The binder covered a surface of the 2'-phosphotransferase from Psoroptidia that runs from a helix near the N terminus across neighbouring loops to a short strand and another helix, mixing basic side chains with exposed nonpolar ones. The target sequence used may represent a single domain of the protein, and the binder was a 65-residue miniprotein with three helices.

Target sequence: MPINSKYISYLLRHDSRIETIVDDYGFISLNDLNRIIQNDKHELINEQQLIQMAEDSTTKKRFEYEYRSSDEDPNISKLYIRALNGHSFALRANIFEPYINKDKSSSKYIYHVTNSHLINNILNEGLKPMARQFVHLYEQKDLVKYDGKRNTLLEIGPINEEIRLFRSKNGYLMCPDIIPPKYIKPIKR

Starting binder: EDKVLKKLNEAFLELYQKLDDDELSNEAVARYLKIKAQYENGEISEGEYVKDFAKAYRDTEKLNQ

Predicted complex (target, then binder):
């Protein structure tokens, strides 16, 4: 089983061992990440591989890295990495601004894209965060990105107080609650 | 050392790495973590854990086709 971006993404977002050692922003050092990988596998990941994974997002950026000076020797830099979003656990530094629809004169709709195989469940039970902290949403239809089997467009709204929304640092919308089926309509791309 | 837990974790990670849809991946993780937690909390037996995992695995493979 190879060490690839999906495996690293799983660890950073969902692994309980990772949760206990990330900083407030979700960063973990390469050394600490490798201790977890070594426990699970016989190989390690180096800086070049990790940087390539972080910079190789053609449709959706998944990782962020930064260098931090060593406390012991300021001339030595250590690589830190985090998942940008999708964590199963709350990060202490994540404070998001509530979204308020300032234009009360018209109904506002927002968008989500999903796999067609999930549509019946969503229409019956609502759109849920599932393994993440938030449902991720597009503010405008023309910003929606489709890939592979993620090709079914949902229109959500009209937005009201029942749908709590927050804005991410990257500008997209997030809802921490289940969005009830009555607000969800499949539409043409 | 819980051998069944280790085996099923490894099996799930192999499946997860094959999923090429973020929404399907999110659903699969949620389902697996729930089954795993039920087993770890003593809510289901080892046999039930294996059975529930196998169903989740097959369902996820079908959706990924």
């Amino acid at each position: 089983m190879p060490i690839n971006s999906k495996y690293i993404s799983y660890l950073l977002r969902h692994d309980s061992r990772i949760e206990t050692i990330v900083d407030d922003y979700g960063f973990i050092s390469l050394n600490d990440l490798n201790r977890i990988i070594q426990n699970d596998k016989h190989e390690l990941i180096n800086e070049q591989q990790l940087i390539q994974m972080a910079e190789d997002s053609t449709t959706k950026k998944r990782f962020e890295y930064e260098y931090r000076s060593s406390d012991e020797d300021p001339n030595i830099s250590k690589l830190y990495i985090r998942a940008l979003n999708g964590h199963s656990f709350a990060l202490r530094a994540n404070i998001f601004e509530p979204y308020i629809n300032k234009d009360k004169s018209s109904s506002k709709y927002i968008y989500h894209v999903t796999n067609s195989h999930l549509i019946n469940n969503i229409l019956n039970e609502g759109l849920k965060p599932m393994a993440r902290q938030f449902v991720h949403l597009y503010e405008q239809k023309d910003l929606v990105k489709y890939d592979g089997k993620r090709n079914t467009l949902l229109e959500i709204g009209p937005i009201n107080e029942e749908i709590r929304l927050f804005r991410s640092k990257n500008g997209y919308l997030m809802c921490p609650d289940i969005i009830p089926p009555k607000y969800i309509k499949p539409i043409k791309r | 050392e819980d051998k069944v837990l280790k085996k099923l974790n490894e099996a799930f990670l192999e499946l997860y790495q094959k999923l090429d849809d973020d929404e399907l991946s999110n659903e699969a993780v949620a389902r697996y973590l729930k089954i795993k937690a039920q087993y770890e909390n003593g809510e289901i037996s080892e046999g039930e854990y294996v059975k529930d995992f196998a169903k989740a695995y097959r369902d996820t493979e079908k959706l990924n086709q």

All structures were generated by a model, and the effects on binding were predicted from those interfaces rather than measured. Each trial applied one or more mutations to the parent, meaning the best design up to that point, and was compared with it.

Trial 1 combined L19I, D20E and E27M. In the binder's first loop, the backbone of L19 hydrogen-bonded to target K6 and D20 grazed target K149, while E27 in helix 2 lay against target M130. Predicted binding was stronger, and this design became the parent. I19 kept the backbone bond, E20 made no lasting contact, and M27 reached target L118 as well as M130. Nearby, binder E23 traded its contact with target R150 for one with L118 and gained a hydrogen bond to target T114. Methionine plausibly suited this nonpolar patch better than a carboxylate did, although none of the mutations was tested alone.

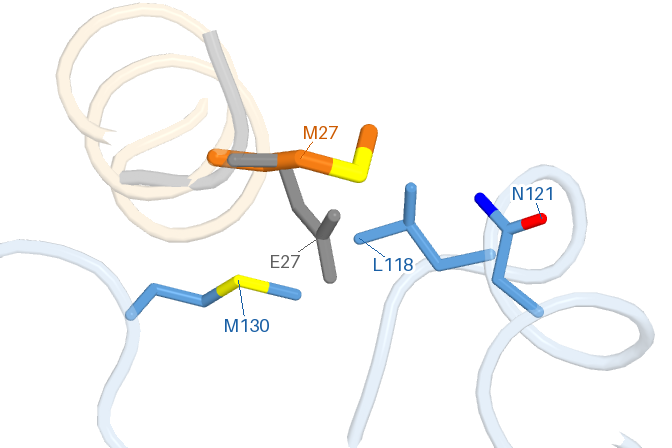
E27M beside target L118, N121 and M130, with the old side chain in gray, the new one in orange and target residues in blue. Dashes in these pictures mark polar contacts in a single prediction; some don't hold up in repeat predictions, and the text doesn't count them.

Trial 2 made M27L, replacing the methionine that rested on target L118 and M130. Predicted binding was essentially unchanged, so the parent was kept. Leucine touched only M130, which suggested that reaching L118 from this position added little.

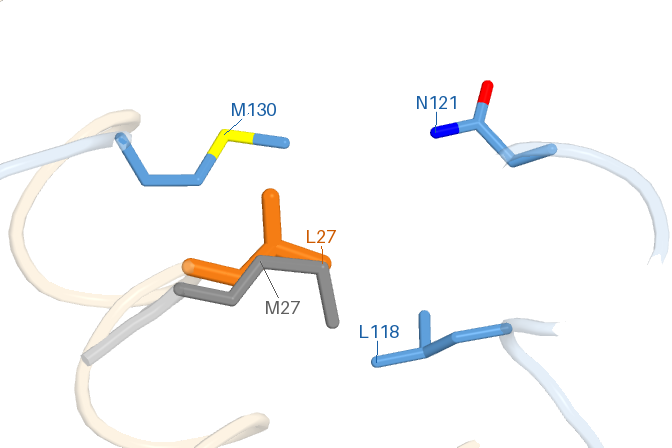
M27L with target L118, N121 and M130.

Trial 3 introduced E10F in helix 1, where the glutamate had only brushed target D40. The result was weaker predicted binding, and the mutation was dropped. The phenylalanine settled against target M1, and hydrogen bonds appeared from binder Q17 to the target P2 backbone and from binder S25 to target K6. These added contacts did not explain the loss.

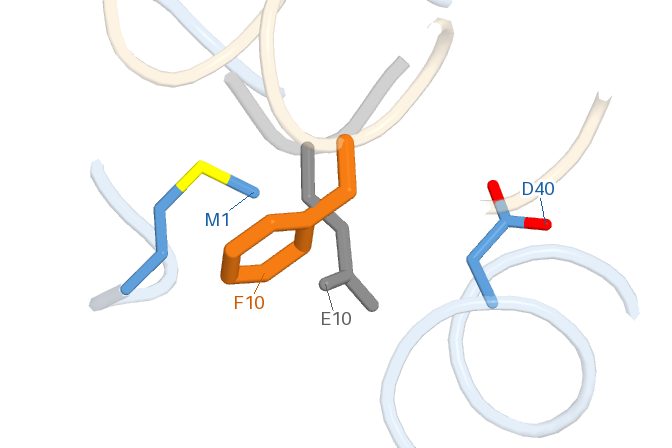
E10F with target M1 and D40.

Trial 4 joined E10F to Q17N and E23Y. In the parent, E10 lay at the edge of target D40, and Q17 touched target M1 and hydrogen-bonded to N4. Binder E23 hydrogen-bonded to target H112 and T114 and lay against L118. Predicted binding stayed about level, and the parent stood. F10 scarcely reached target M1, while N17 kept the glutamine's partners and added a bond from its backbone to target K6. Y23 gave up the glutamate's hydrogen bonds but spread across target H112, L118, I122, L127 and M130 and bonded to the K128 backbone. Since E10F alone had been unfavorable, Q17N, E23Y or both may have offset it.

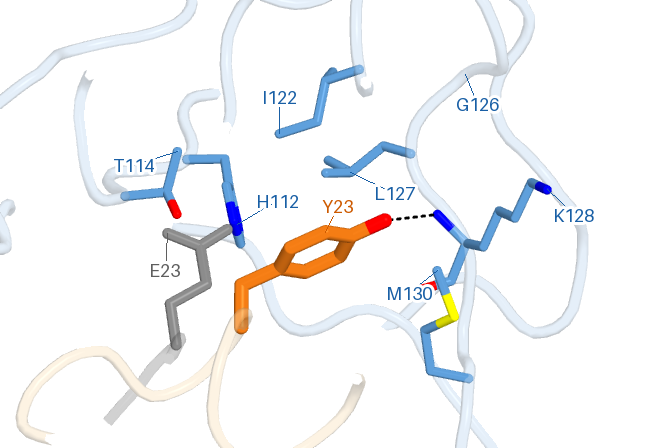
E23Y among target H112, T114, I122, L127, K128 and M130.

In trial 5, F12V replaced a helix 1 phenylalanine that leaned on target Y10. Predicted binding was far weaker, and the variant was discarded. The model could not place the binder reliably, so no new contacts could be assigned. A small, β-branched valine probably could not fill the space next to Y10, and it may also have destabilized the helix.

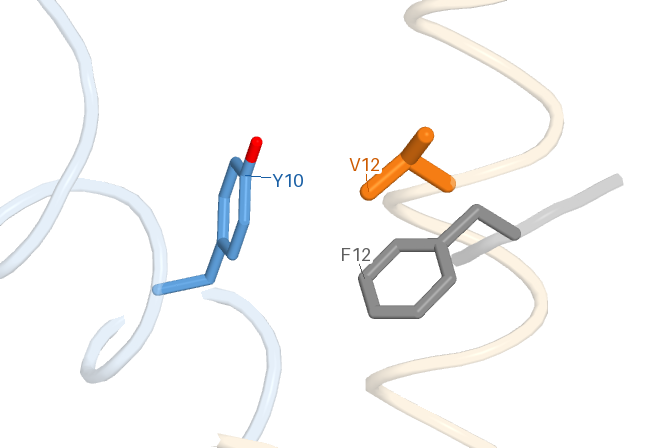
F12V with target Y10.

Trial 6 tested V29F in helix 2, where the valine nestled among target Y10, H14 and A131. This mutation greatly weakened predicted binding and was not retained. Again, no dependable bound arrangement emerged. The likely reason was crowding, with a phenyl ring forced into a space that fitted valine.

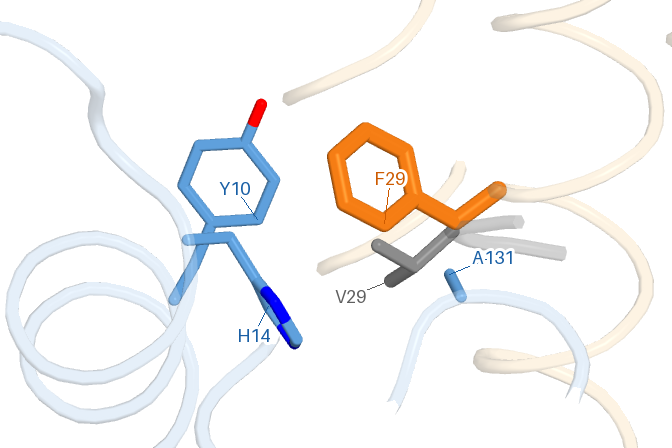
V29F with target Y10, H14 and A131.

Trial 7 brought together E10F, E23Y and N26D. Binder E10 had been marginally in contact with target D40, and E23 had engaged target H112, T114 and L118. Binder N26 had hydrogen-bonded to the backbone of target P129 and A131 while resting on M130 and R132. Binding was predicted to be weaker, and the parent was kept. F10 met target M1, and Y23 again covered the nonpolar patch around target I122. D26 formed a salt bridge with target R132 and a backbone-to-backbone bond with A131, but lost the bond to P129. Unlike asparagine, a charged aspartate side chain cannot donate a hydrogen bond, which may have mattered, although E10F could also have accounted for the result.

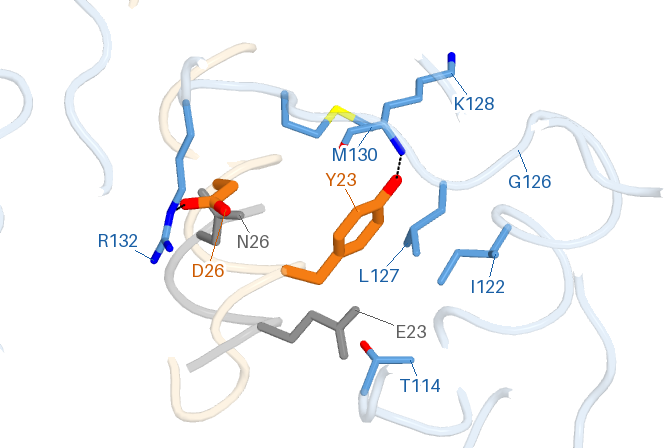
E23Y and N26D with target T114, I122, L127, K128, M130 and R132.

Trial 8 paired K6R with N26D. The binder's own K6 had no stable target contact, whereas N26 held the target loop from P129 to R132. Predicted binding weakened, and neither mutation was carried forward. R6 hydrogen-bonded to the target N39 backbone. D26 again formed a salt bridge with target R132, this time with no bond to either P129 or A131. The new charge pair seemed a poor exchange for the amide's hydrogen bonds, though a cost from K6R could not be excluded.

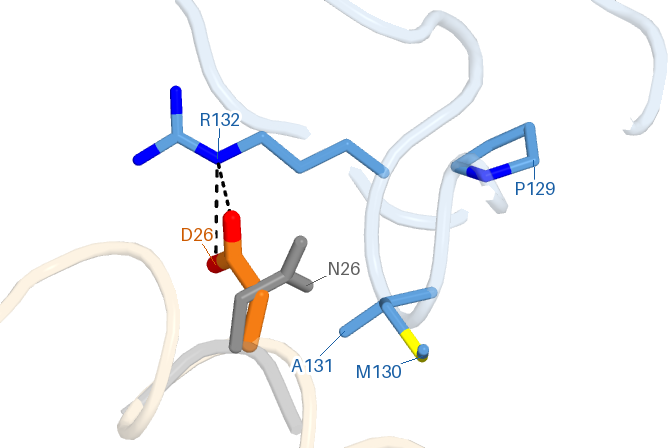
N26D with target P129, M130, A131 and R132.

Trial 9 made N9Y, at a helix 1 asparagine that had no consistent contact with the target. Stronger predicted binding followed, and the variant became the parent. The tyrosine lay against target Y10 and D40 and hydrogen-bonded to D40. As the only mutation, it accounted for the gain, probably because the ring spanned a gap that asparagine could not and brought a hydroxyl within reach of the aspartate.

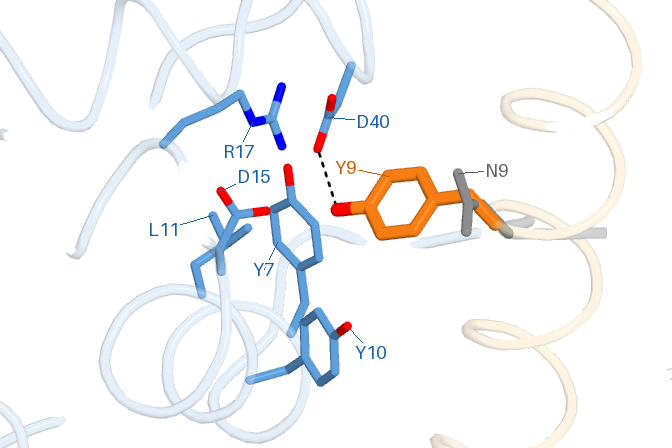
N9Y among target Y7, Y10, L11, D15, R17 and D40.

Trial 10 combined S25E and D59E. Binder S25 in helix 2 made only glancing contact with target K6, and D59 in helix 3 had no steady partner on the target. Predicted binding was stronger, and both mutations passed into the new parent. E25 formed salt bridges with target K6, R13 and R132, while E59 remained out of contact. Binder Y16 also gained a hydrogen bond to the target K6 backbone. Placing a longer, acidic side chain within this basic cluster was the likelier source of the gain, but the two mutations were not separated.

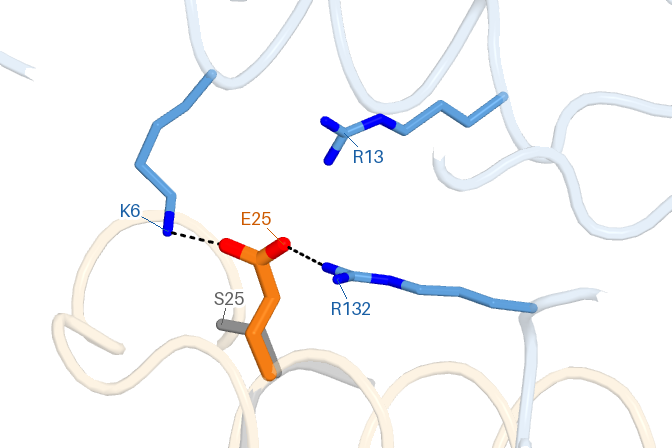
S25E with target K6, R13 and R132.

Trial 11 applied M27V and R31A to helix 2, where M27 covered target L118 and M130 and R31 skimmed target N121. There was no appreciable change in predicted binding, and the parent remained. Valine kept both nonpolar contacts, and alanine had no lasting one. A few polar interactions elsewhere were lost, including the bond from binder E23 to target T114. Together with trial 2, this suggested that position 27 accepted several nonpolar side chains and that R31 contributed little.

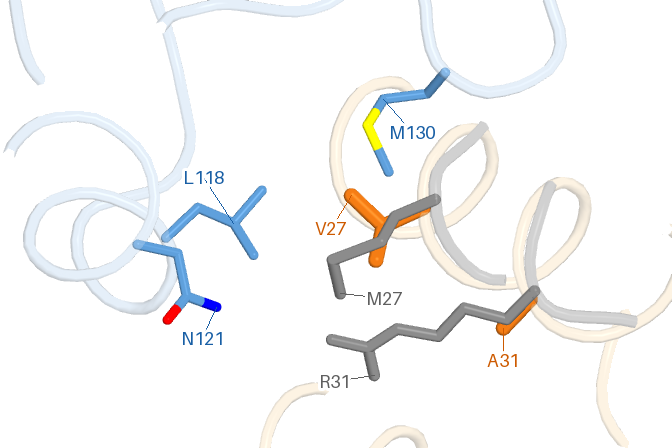
M27V and R31A with target L118, N121 and M130.

Trial 12 introduced D21T and L24P. The loop residue D21 sat against target N115, and L24, early in helix 2, lightly touched target L118. Predicted binding was much weaker, and the pair was rejected. T21 contacted target K149 instead, and P24 made no steady contact. Several links from binder to target disappeared: Y16 to the K6 backbone, D22 to R132, and the hydrogen bond from E23 to H112. Proline lacks a backbone NH and may have distorted the start of the helix, while removing the aspartate may have altered its capping. Either could have displaced the neighbouring residues.

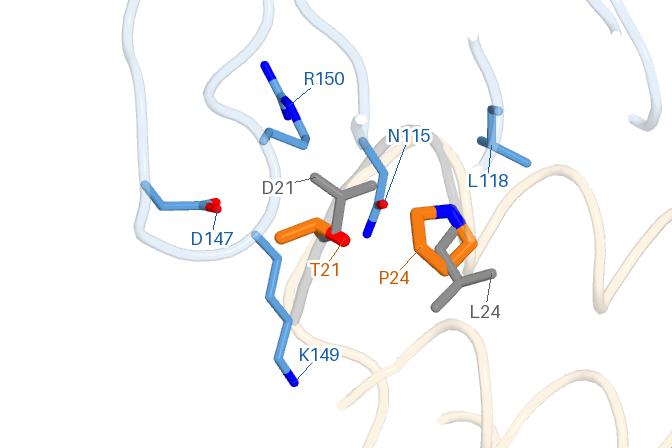
D21T and L24P with target N115, L118, D147, K149 and R150.

Trial 13 tested E23Y and N26D on the current parent, in which E23 hydrogen-bonded to target H112 and T114, and N26 to the backbone of target P129 and A131. The combination gave weaker predicted binding and was set aside. Y23 contacted target L118, I122, L127 and M130 and bonded to the K128 backbone. D26 paired with target R132, but the bond to P129 was lost, as was the salt bridge from binder D22 to R132. Every variant containing N26D had thus fallen below its parent, which implicated the loss of the amide without isolating it.

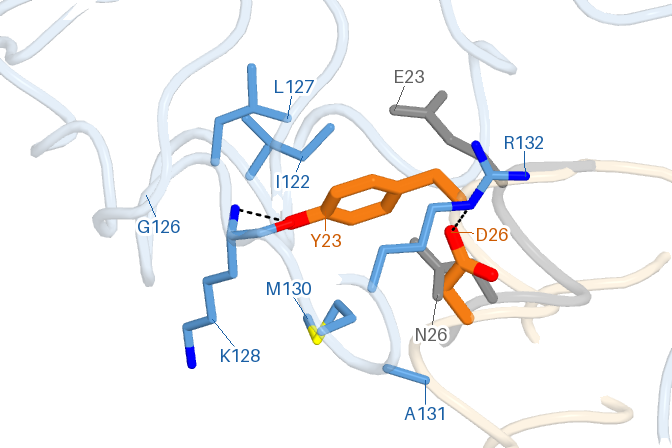
E23Y and N26D with target I122, L127, K128, M130, A131 and R132.

Trial 14 combined F12M and L63I. Binder F12 rested on target Y10, and L63 in helix 3 met target H117 through both packing and a backbone hydrogen bond. Predicted binding came out weaker, leaving the parent in place. M12 hardly reached Y10, and I63 touched target H117 and L118 but lost the hydrogen bond. A need for an aromatic ring at position 12 would fit both this result and F12V, although L63I may have shared the cost.

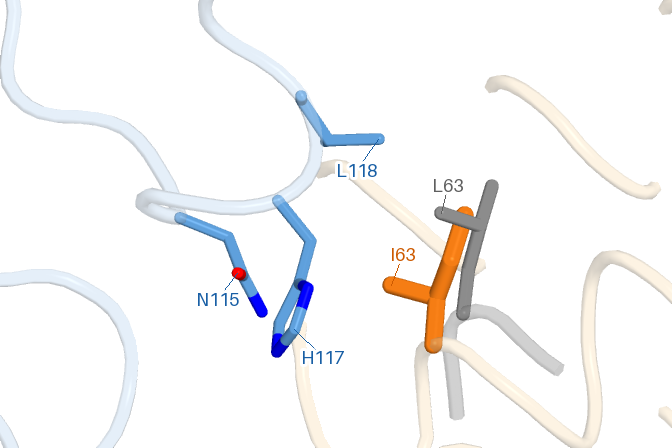
L63I with target N115, H117 and L118.

In trial 15, Y32V replaced a helix 2 tyrosine that had only slight contact with target Y10. Binding was predicted to be far weaker, and the parent was retained. Valine made no stable contact with the target, and the links from binder Y16 to the target K6 backbone and from binder D22 to target R132 were lost. The tyrosine's direct contact did not explain so large an effect. Its ring may instead have braced the binder's helices and positioned other interface residues.

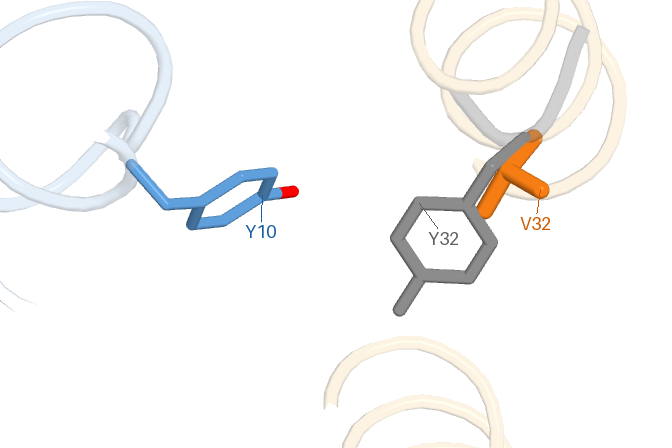
Y32V with target Y10.

The best design overall came from trial 10 and carried N9Y, L19I, D20E, S25E, E27M and D59E. Its predicted binding was far stronger than that of the starting binder, and its interface was modelled with confidence.

Final binder: EDKVLKKLYEAFLELYQKIEDDELENMAVARYLKIKAQYENGEISEGEYVKDFAKAYRETEKLNQ

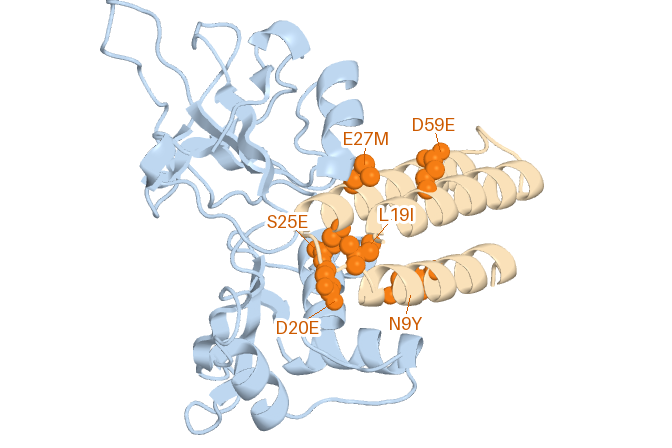
The whole final complex, with the target in pale blue, the binder in pale orange and side chains that differ from the start as orange spheres.

Taken together, the predictions favored a close nonpolar fit around target Y10, supplied by binder F12, L13, Y16 and a compact V29, with a tyrosine at position 9 reaching target D40 and another retained at position 32. They favored acidic side chains facing the target's basic residues: binder E25 toward K6, R13 and R132, and binder D22 toward K60 and R132. The exposed backbone of target P129 and A131 appeared to prefer an amide, as in binder N26. Position 27, over target M130, accommodated methionine, leucine or valine, while glutamate at position 23 supplied hydrogen bonds to target H112 and T114, and no variant with tyrosine there surpassed its parent. The predictions disfavored valine at binder positions 12 and 32, phenylalanine at 29 and, on its own, phenylalanine at 10. Less certainly, because these were tested only in combinations, they argued against aspartate at 26, the pairing of F12M with L63I, and disturbing the start of helix 2 with threonine at 21 and proline at 24.